Nanobody mutations at the surface of the toxin RelE

A tryptophan on a short strand was the landmark of this site on the addiction module toxin RelE from Sphingomonadaceae. Beside it ran helices rich in aspartate and glutamate, with a few aliphatic side chains among the acids.

Target sequence: MIDIQWSAPARLDLEAIDDRFSAIDLALADRIIDRIEQAGNFLCDHPSAGPKILSGAARKWRVRGAPYLLLYRVLPDRVEILRIRHDREDWDA

Starting nanobody: QVQLVESGGGLVQAGASLRLSCAASGSYVNQIRIEMGWYRQAPGKQRELVAAIAGLRNEINYADSVKGRFTISRDRAKNMVYLQMNSLKPEDTAVYYCNFGVLVRDEVYESWGQGTQVTVSS

Here is the predicted structure of the unmutated complex.
Amino acid sequence: MIDIQWSAPARLDLEAIDDRFSAIDLALADRIIDRIEQAGNFLCDHPSAGPKILSGAARKWRVRGAPYLLLYRVLPDRVEILRIRHDREDWDA
Amino acid sequence: QVQLVESGGGLVQAGASLRLSCAASGSYVNQIRIEMGWYRQAPGKQRELVAAIAGLRNEINYADSVKGRFTISRDRAKNMVYLQMNSLKPEDTAVYYCNFGVLVRDEVYESWGQGTQVTVSS
């Protein structure tokens, strides 16, 4: 079993997400955060599940039930979550 | 797996201030829903919560005996927790223990520091 690490930038991303949804509905924020955490735990069991992104060893994984992607990498002893991005990257294009 | 190193204890007179620090390192310090805090134990008494800070929203809990005098804070980037102790009283004399807790995949992981002595004289 490998561990999970949430990088400092990923923890800041998560705080911003929590702030956003807490301003709307605290229970909704709790559910969103739970789904993000569950996705990270899933990747610990299935570290290669997410496809590699073009520019390196990092991978992406869509959070089920929330509009977010995890950017992560696989290390010998852990999965490291690098960023938590809104899955609507095409919304700006 | 988590190692905790306390510092900042000592001998002071009543009314003085002290600031305790605790550095966490090792596995699980980078989890998103961690709790860190301070417990204390005086001779012949049970260990009691002093202050804890938890979760993404920095939810803080103080013992009634320290409210208004002690302030807990943390630096998530450095994995540090601090206890500012003002207006110290002789009854605050105890060994103060740093505590770390996290729930990962429905399992609780907890660790304790070695403790730092705080002595408050009249």

All structures and changes in binding described here were computed, and none was checked by measurement. Residues were numbered sequentially along each chain, without an antibody numbering scheme. In each round a script mutated the binder, and the variant was compared with the parent, the best design up to that point.

Round 1. The Q31D+R105Q variant was predicted to associate with the target less readily than the parent. Binder Q31, in CDR1, had rested against target I4 and hydrogen-bonded to its backbone. Binder R105, in CDR3, had lain against target M1, N41 and C44, with a hydrogen bond to the N41 backbone and a salt bridge to D45. The variant could not be placed reliably. Both mutations made the binder more negative near an acidic surface, a plausible cost, but their effects could not be separated.

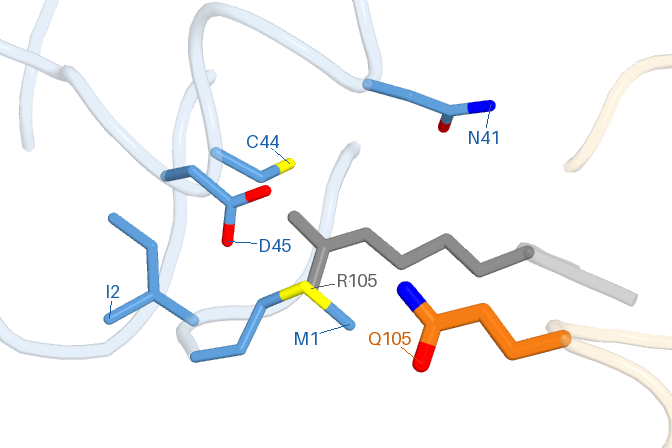
R105Q near target M1, N41, C44 and D45, with the old side chain gray, the new one orange and target residues blue. Dashes in these pictures mark polar contacts in a single prediction; a bond that most other predictions lack is treated as absent in the text.

Round 2. With R33Y present, the binder's hold on the target was expected to stay about the same. Binder R33, in CDR1, had formed salt bridges with target D34 and E37. Tyrosine gave these up but still leaned on E37 and hydrogen-bonded to it, suggesting that a neutral polar group could stand in for the charge. The parent was kept.

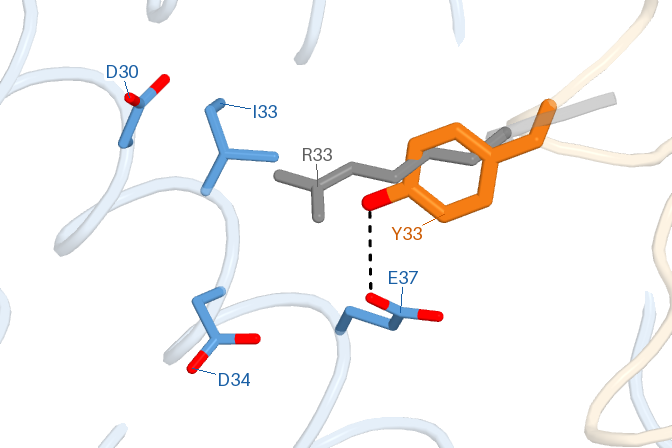
R33Y near target D30, I33, D34 and E37.

Round 3. Relative to the parent, R33S made a roughly equivalent binder in the prediction. Serine replaced the salt bridges with side-chain and backbone hydrogen bonds to target E37. Binder Q31 gained a hydrogen bond to target N41, and binder I32 a backbone one to E37. Meanwhile binder N30 and framework R76 lost hydrogen bonds to target R11, and binder L56 left target L14. Gains and losses apparently balanced, and the mutation was not adopted.

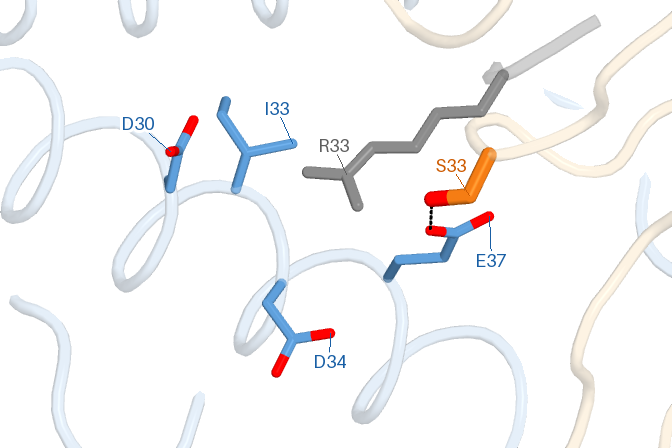
R33S beside target D34 and E37.

Round 4. There was reason to expect that I32L made binding weaker. Binder I32, in CDR1, had nestled against target W6, L14 and E37, and the leucine variant yielded no trustworthy complex. Leucine is as large and about as hydrophobic as isoleucine but branches one carbon farther from the backbone, so the likely issue was shape. The parent stood.

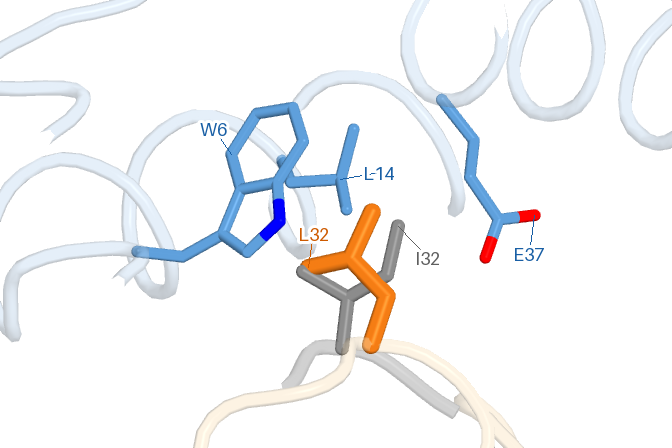
I32L among target W6, L14 and E37.

Round 5. When R105F was applied, predicted binding went down. No dependable pose emerged, so the new contacts were unknown. Phenylalanine offered a surface for packing, but its ring could neither pair with target D45 nor donate a hydrogen bond to the N41 backbone. Bulk alone seemed a poor substitute for arginine, which was retained.

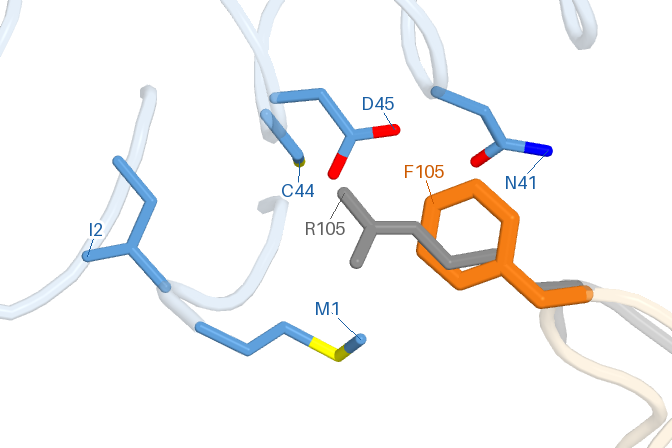
R105F laid onto the earlier design's pose, near target N41, C44 and D45.

Round 6. The R33K variant was predicted to associate about as readily as the parent. Lysine preserved the salt bridges to target D34 and E37, although it no longer packed against E37, and binder L56 lost touch with target D18. The three replacements tried here differed widely in size, yet each offered E37 a polar partner. The parent was unchanged.

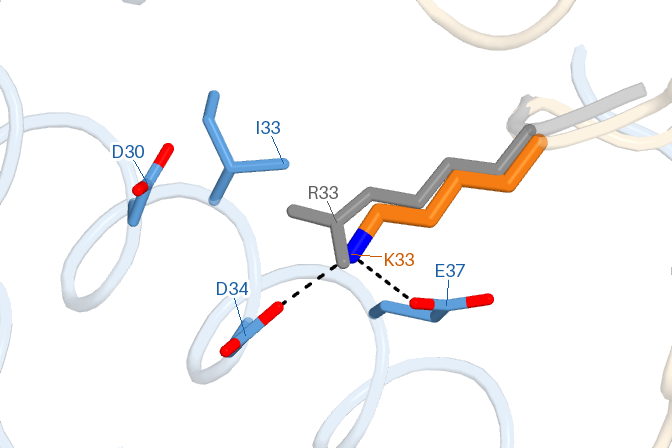
R33K beside target D34 and E37.

Round 7. With R105H in place, the binder's hold was expected to loosen. The model did not settle on a credible complex. Histidine can donate hydrogen bonds, but it is shorter than arginine and mostly uncharged at neutral pH. It probably could not span the target N41 backbone and D45 as arginine had, and it was discarded.

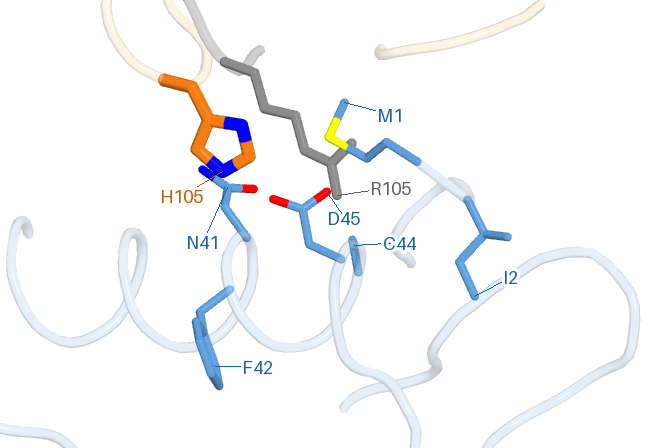
R105H near target N41, F42, C44 and D45.

Round 8. Relative to the parent, R57K+R105G made a poorer predicted binder. Binder R57, in CDR2, had formed salt bridges with target D18 and D30 and a hydrogen bond with S22. Lysine kept the charge there, while glycine removed the whole side chain at 105. With no reliable pose and both mutations made together, the round could not show whether lysine alone was tolerable. Neither was kept.

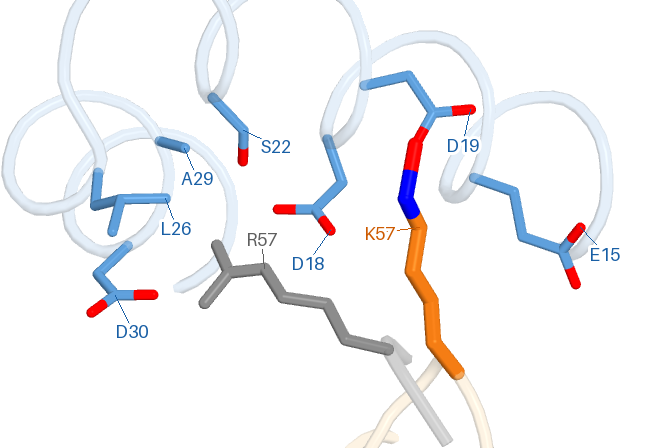
R57K near target D18, S22, L26 and D30.

Round 9. There was reason to expect weaker binding from R57Y. The variant's position on the target was too uncertain to read contacts from. Tyrosine had been tolerated at binder position 33, but here it replaced an arginine that bridged target D18 and D30. A neutral hydroxyl was presumably inadequate between those carboxylates, and R57 stayed.

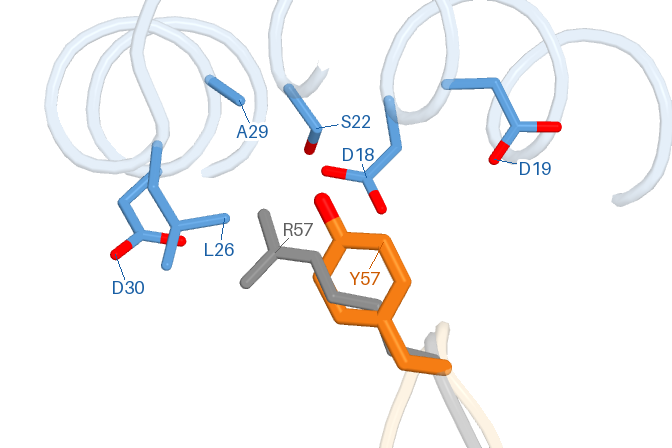
R57Y laid onto the earlier design's pose, near target D18, S22 and D30.

Round 10. When N30S+R57S was applied, computed binding fell. Binder N30, in CDR1, had touched target Q5, made a backbone-to-backbone hydrogen bond with W6 and hydrogen-bonded to R11. No convincing pose was found. Losing the charge at 57 could have contributed, in line with round 9, but the share due to N30S was unknown. The pair was dropped.

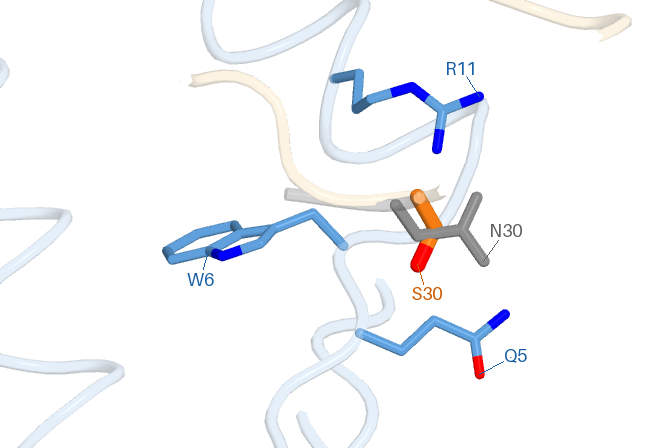
N30S laid onto the earlier design's pose, near target Q5, W6 and R11.

Round 11. The D106G variant was predicted to associate more readily than the parent. Neither aspartate nor glycine at this CDR3 position made lasting contact with the target, so the contacts did not explain the gain. Removing a negative charge next to binder R105 may have eased repulsion from the acidic site, or glycine may have let the loop relax. This variant became the parent.

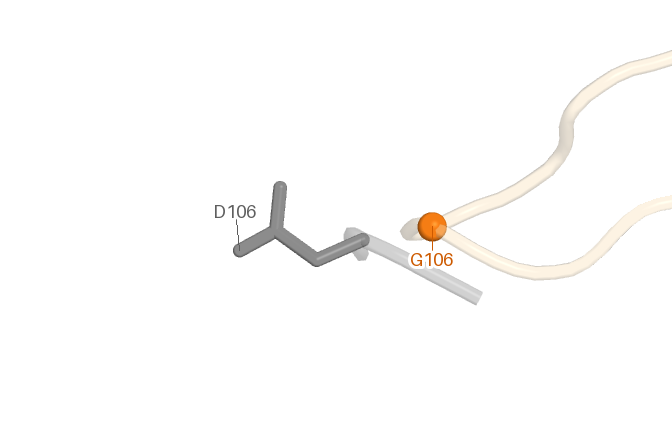
D106G, with no target residue close enough to be drawn.

Round 12. With A54K added, the binder's hold was expected to tighten. This CDR2 position had no persistent contact with the target before or after, so again no direct interaction accounted for the result. Like D106G, the mutation made the binder more positive, which may have helped at a distance. It was carried forward with D106G.

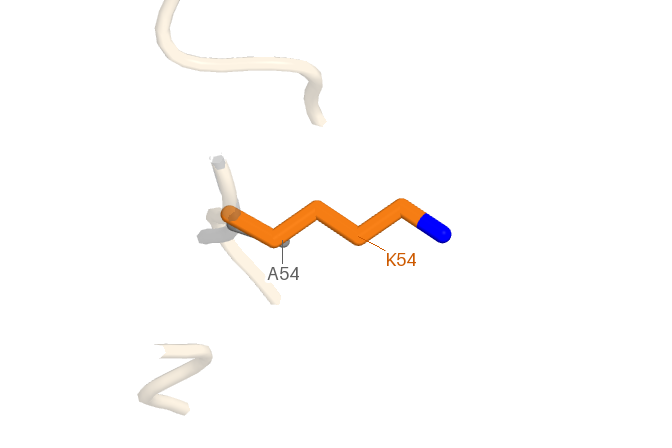
A54K, with no target residue near enough to appear.

Round 13. Relative to the parent, R33H+L56F made a far poorer binder in the prediction. Histidine lost the salt bridges to target D34 and E37 but leaned on E37 and hydrogen-bonded to it, much as tyrosine had. In CDR2, phenylalanine touched the same target residues as leucine: L14, D18 and I33. These contacts did not explain so large a drop, and this round alone could not assign it to either mutation. Both were set aside.

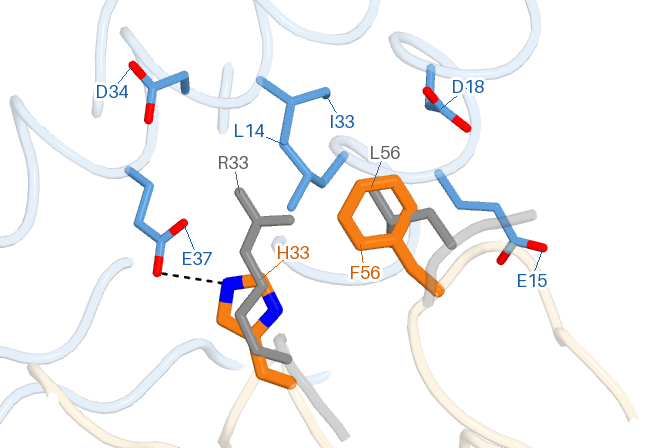
R33H+L56F near target L14, D18, I33, D34 and E37.

Round 14. There was reason to expect that N30H+V104A made binding stronger. Histidine kept the contacts of binder N30 with target Q5, W6 and R11. In CDR3, V104 had only grazed target D3 and I4, whereas alanine sat against I2. Binder Y28 and Q31 also came to rest on I2, and R105 gained a salt bridge to D3. The smaller side chain may have let the target's N-terminus settle closer, although neither mutation was tested alone. Both entered the parent.

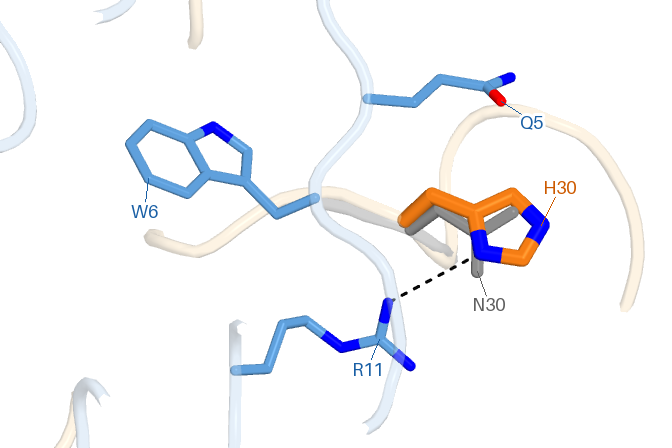
N30H beside target Q5, W6 and R11.

Round 15. When L56F was applied by itself, predicted binding went down sharply. The ring again met target L14, D18 and I33, while binder R105 lost its hydrogen bond to the target N41 backbone. A bulkier side chain may have shifted the binder enough to disturb that distant contact. The result suggested that L56F could have caused much of the drop in round 13. Leucine remained.

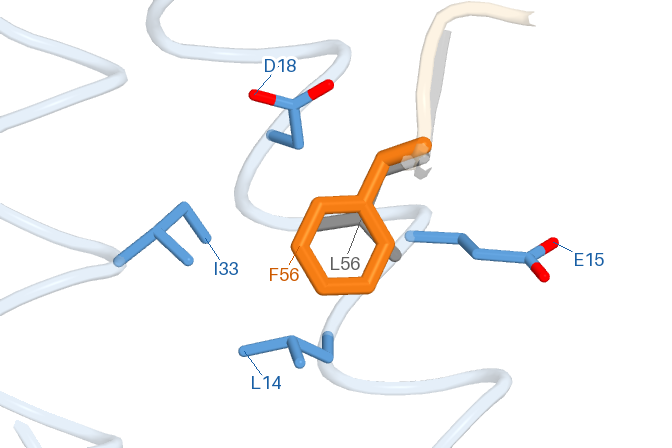
L56F among target L14, E15, D18 and I33.

Round 16. The Y28S+R105G variant was predicted to associate far less readily than the parent. Binder Y28, in CDR1, had covered target I2. R105 had paired with target D3 and D45, lain along I4, N41 and C44, and bonded to the N41 backbone. Neither replacement kept a stable contact. Binder Q31 and A104 also left I2, and R33 stopped packing against E37. The grip on the target's N-terminus appeared to unravel, though the cost could not be divided between the mutations. The parent stood.

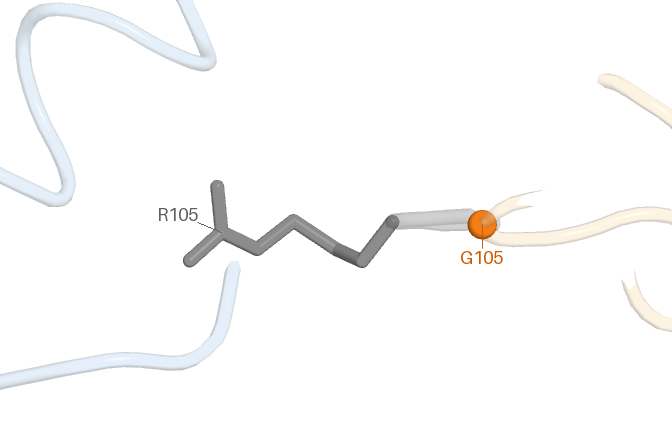
R105G, with the old binder laid onto the new pose and no target residue close enough to be drawn.

Round 17. With R33M present, the binder's hold was expected to loosen greatly. No reliable pose was obtained. Methionine resembles the long stalk of arginine but has no charge or hydrogen-bond donor in its side chain for target D34 and E37. Since tyrosine, serine and lysine had been tolerated in an earlier parent, polarity seemed to matter more here than length or charge. R33 was retained.

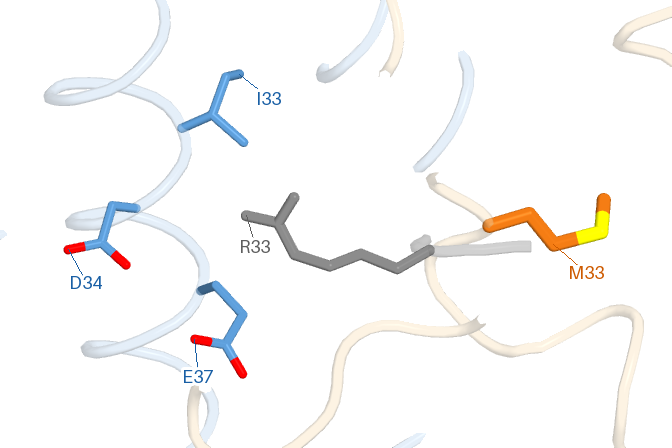
R33M near target I33, D34 and E37.

Round 18. Relative to the parent, L56W made a far poorer predicted binder. Tryptophan touched target D18 but lost leucine's contacts with L14 and I33, and binder R105 again lost its hydrogen bond to the N41 backbone. Together with L56F, this suggested that the hydrophobic patch suited a compact aliphatic side chain better than an aromatic ring. The mutation was not kept.

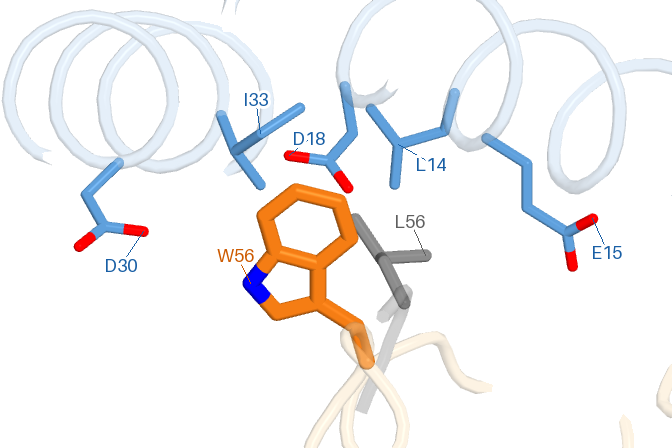
L56W near target L14, D18, D30 and I33.

The best design overall was the parent from round 14, carrying N30H+A54K+V104A+D106G. It was predicted to bind far better than the starting nanobody, and its interface was modelled with moderate confidence.

Final nanobody: QVQLVESGGGLVQAGASLRLSCAASGSYVHQIRIEMGWYRQAPGKQRELVAAIKGLRNEINYADSVKGRFTISRDRAKNMVYLQMNSLKPEDTAVYYCNFGVLARGEVYESWGQGTQVTVSS

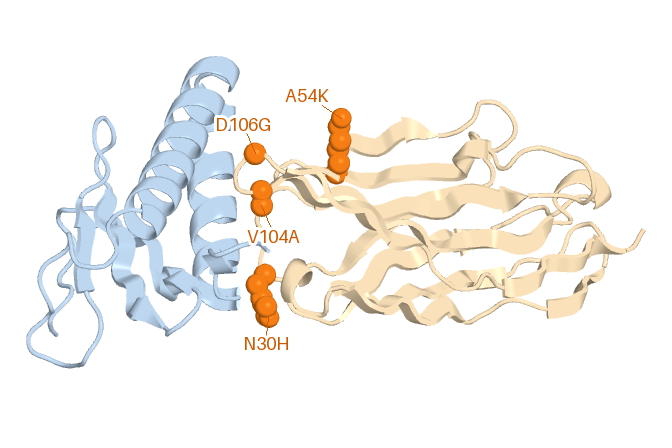
The whole final complex, with the target pale blue, the binder pale orange and the side chains that differ from the start as orange spheres.

The predictions favored a binder that met this target's acids with basic side chains and fitted its hydrophobic patches closely. Arginine was preferred at binder 105, reaching target D3, D45 and the N41 backbone, and at 57, between target D18 and D30. Binder 33 needed only a polar partner for target E37, with arginine, lysine, tyrosine and serine faring alike. Framework R76 paired with target E15 but was never varied.

The favored hydrophobic contacts were isoleucine at binder 32, against target W6 and L14, and leucine at 56, against target L14 and I33. Binder H30 and Q31 hydrogen-bonded to the backbone of the target's strand, while Y28, Q31, A104 and Y109 gathered around target I2. Away from direct contact, lysine at 54 and glycine at 106 were favored, possibly for the more positive net charge. The predictions argued against aromatic rings at 56, leucine at 32, a nonpolar side chain such as methionine at 33, and giving up the arginine at 57 or 105.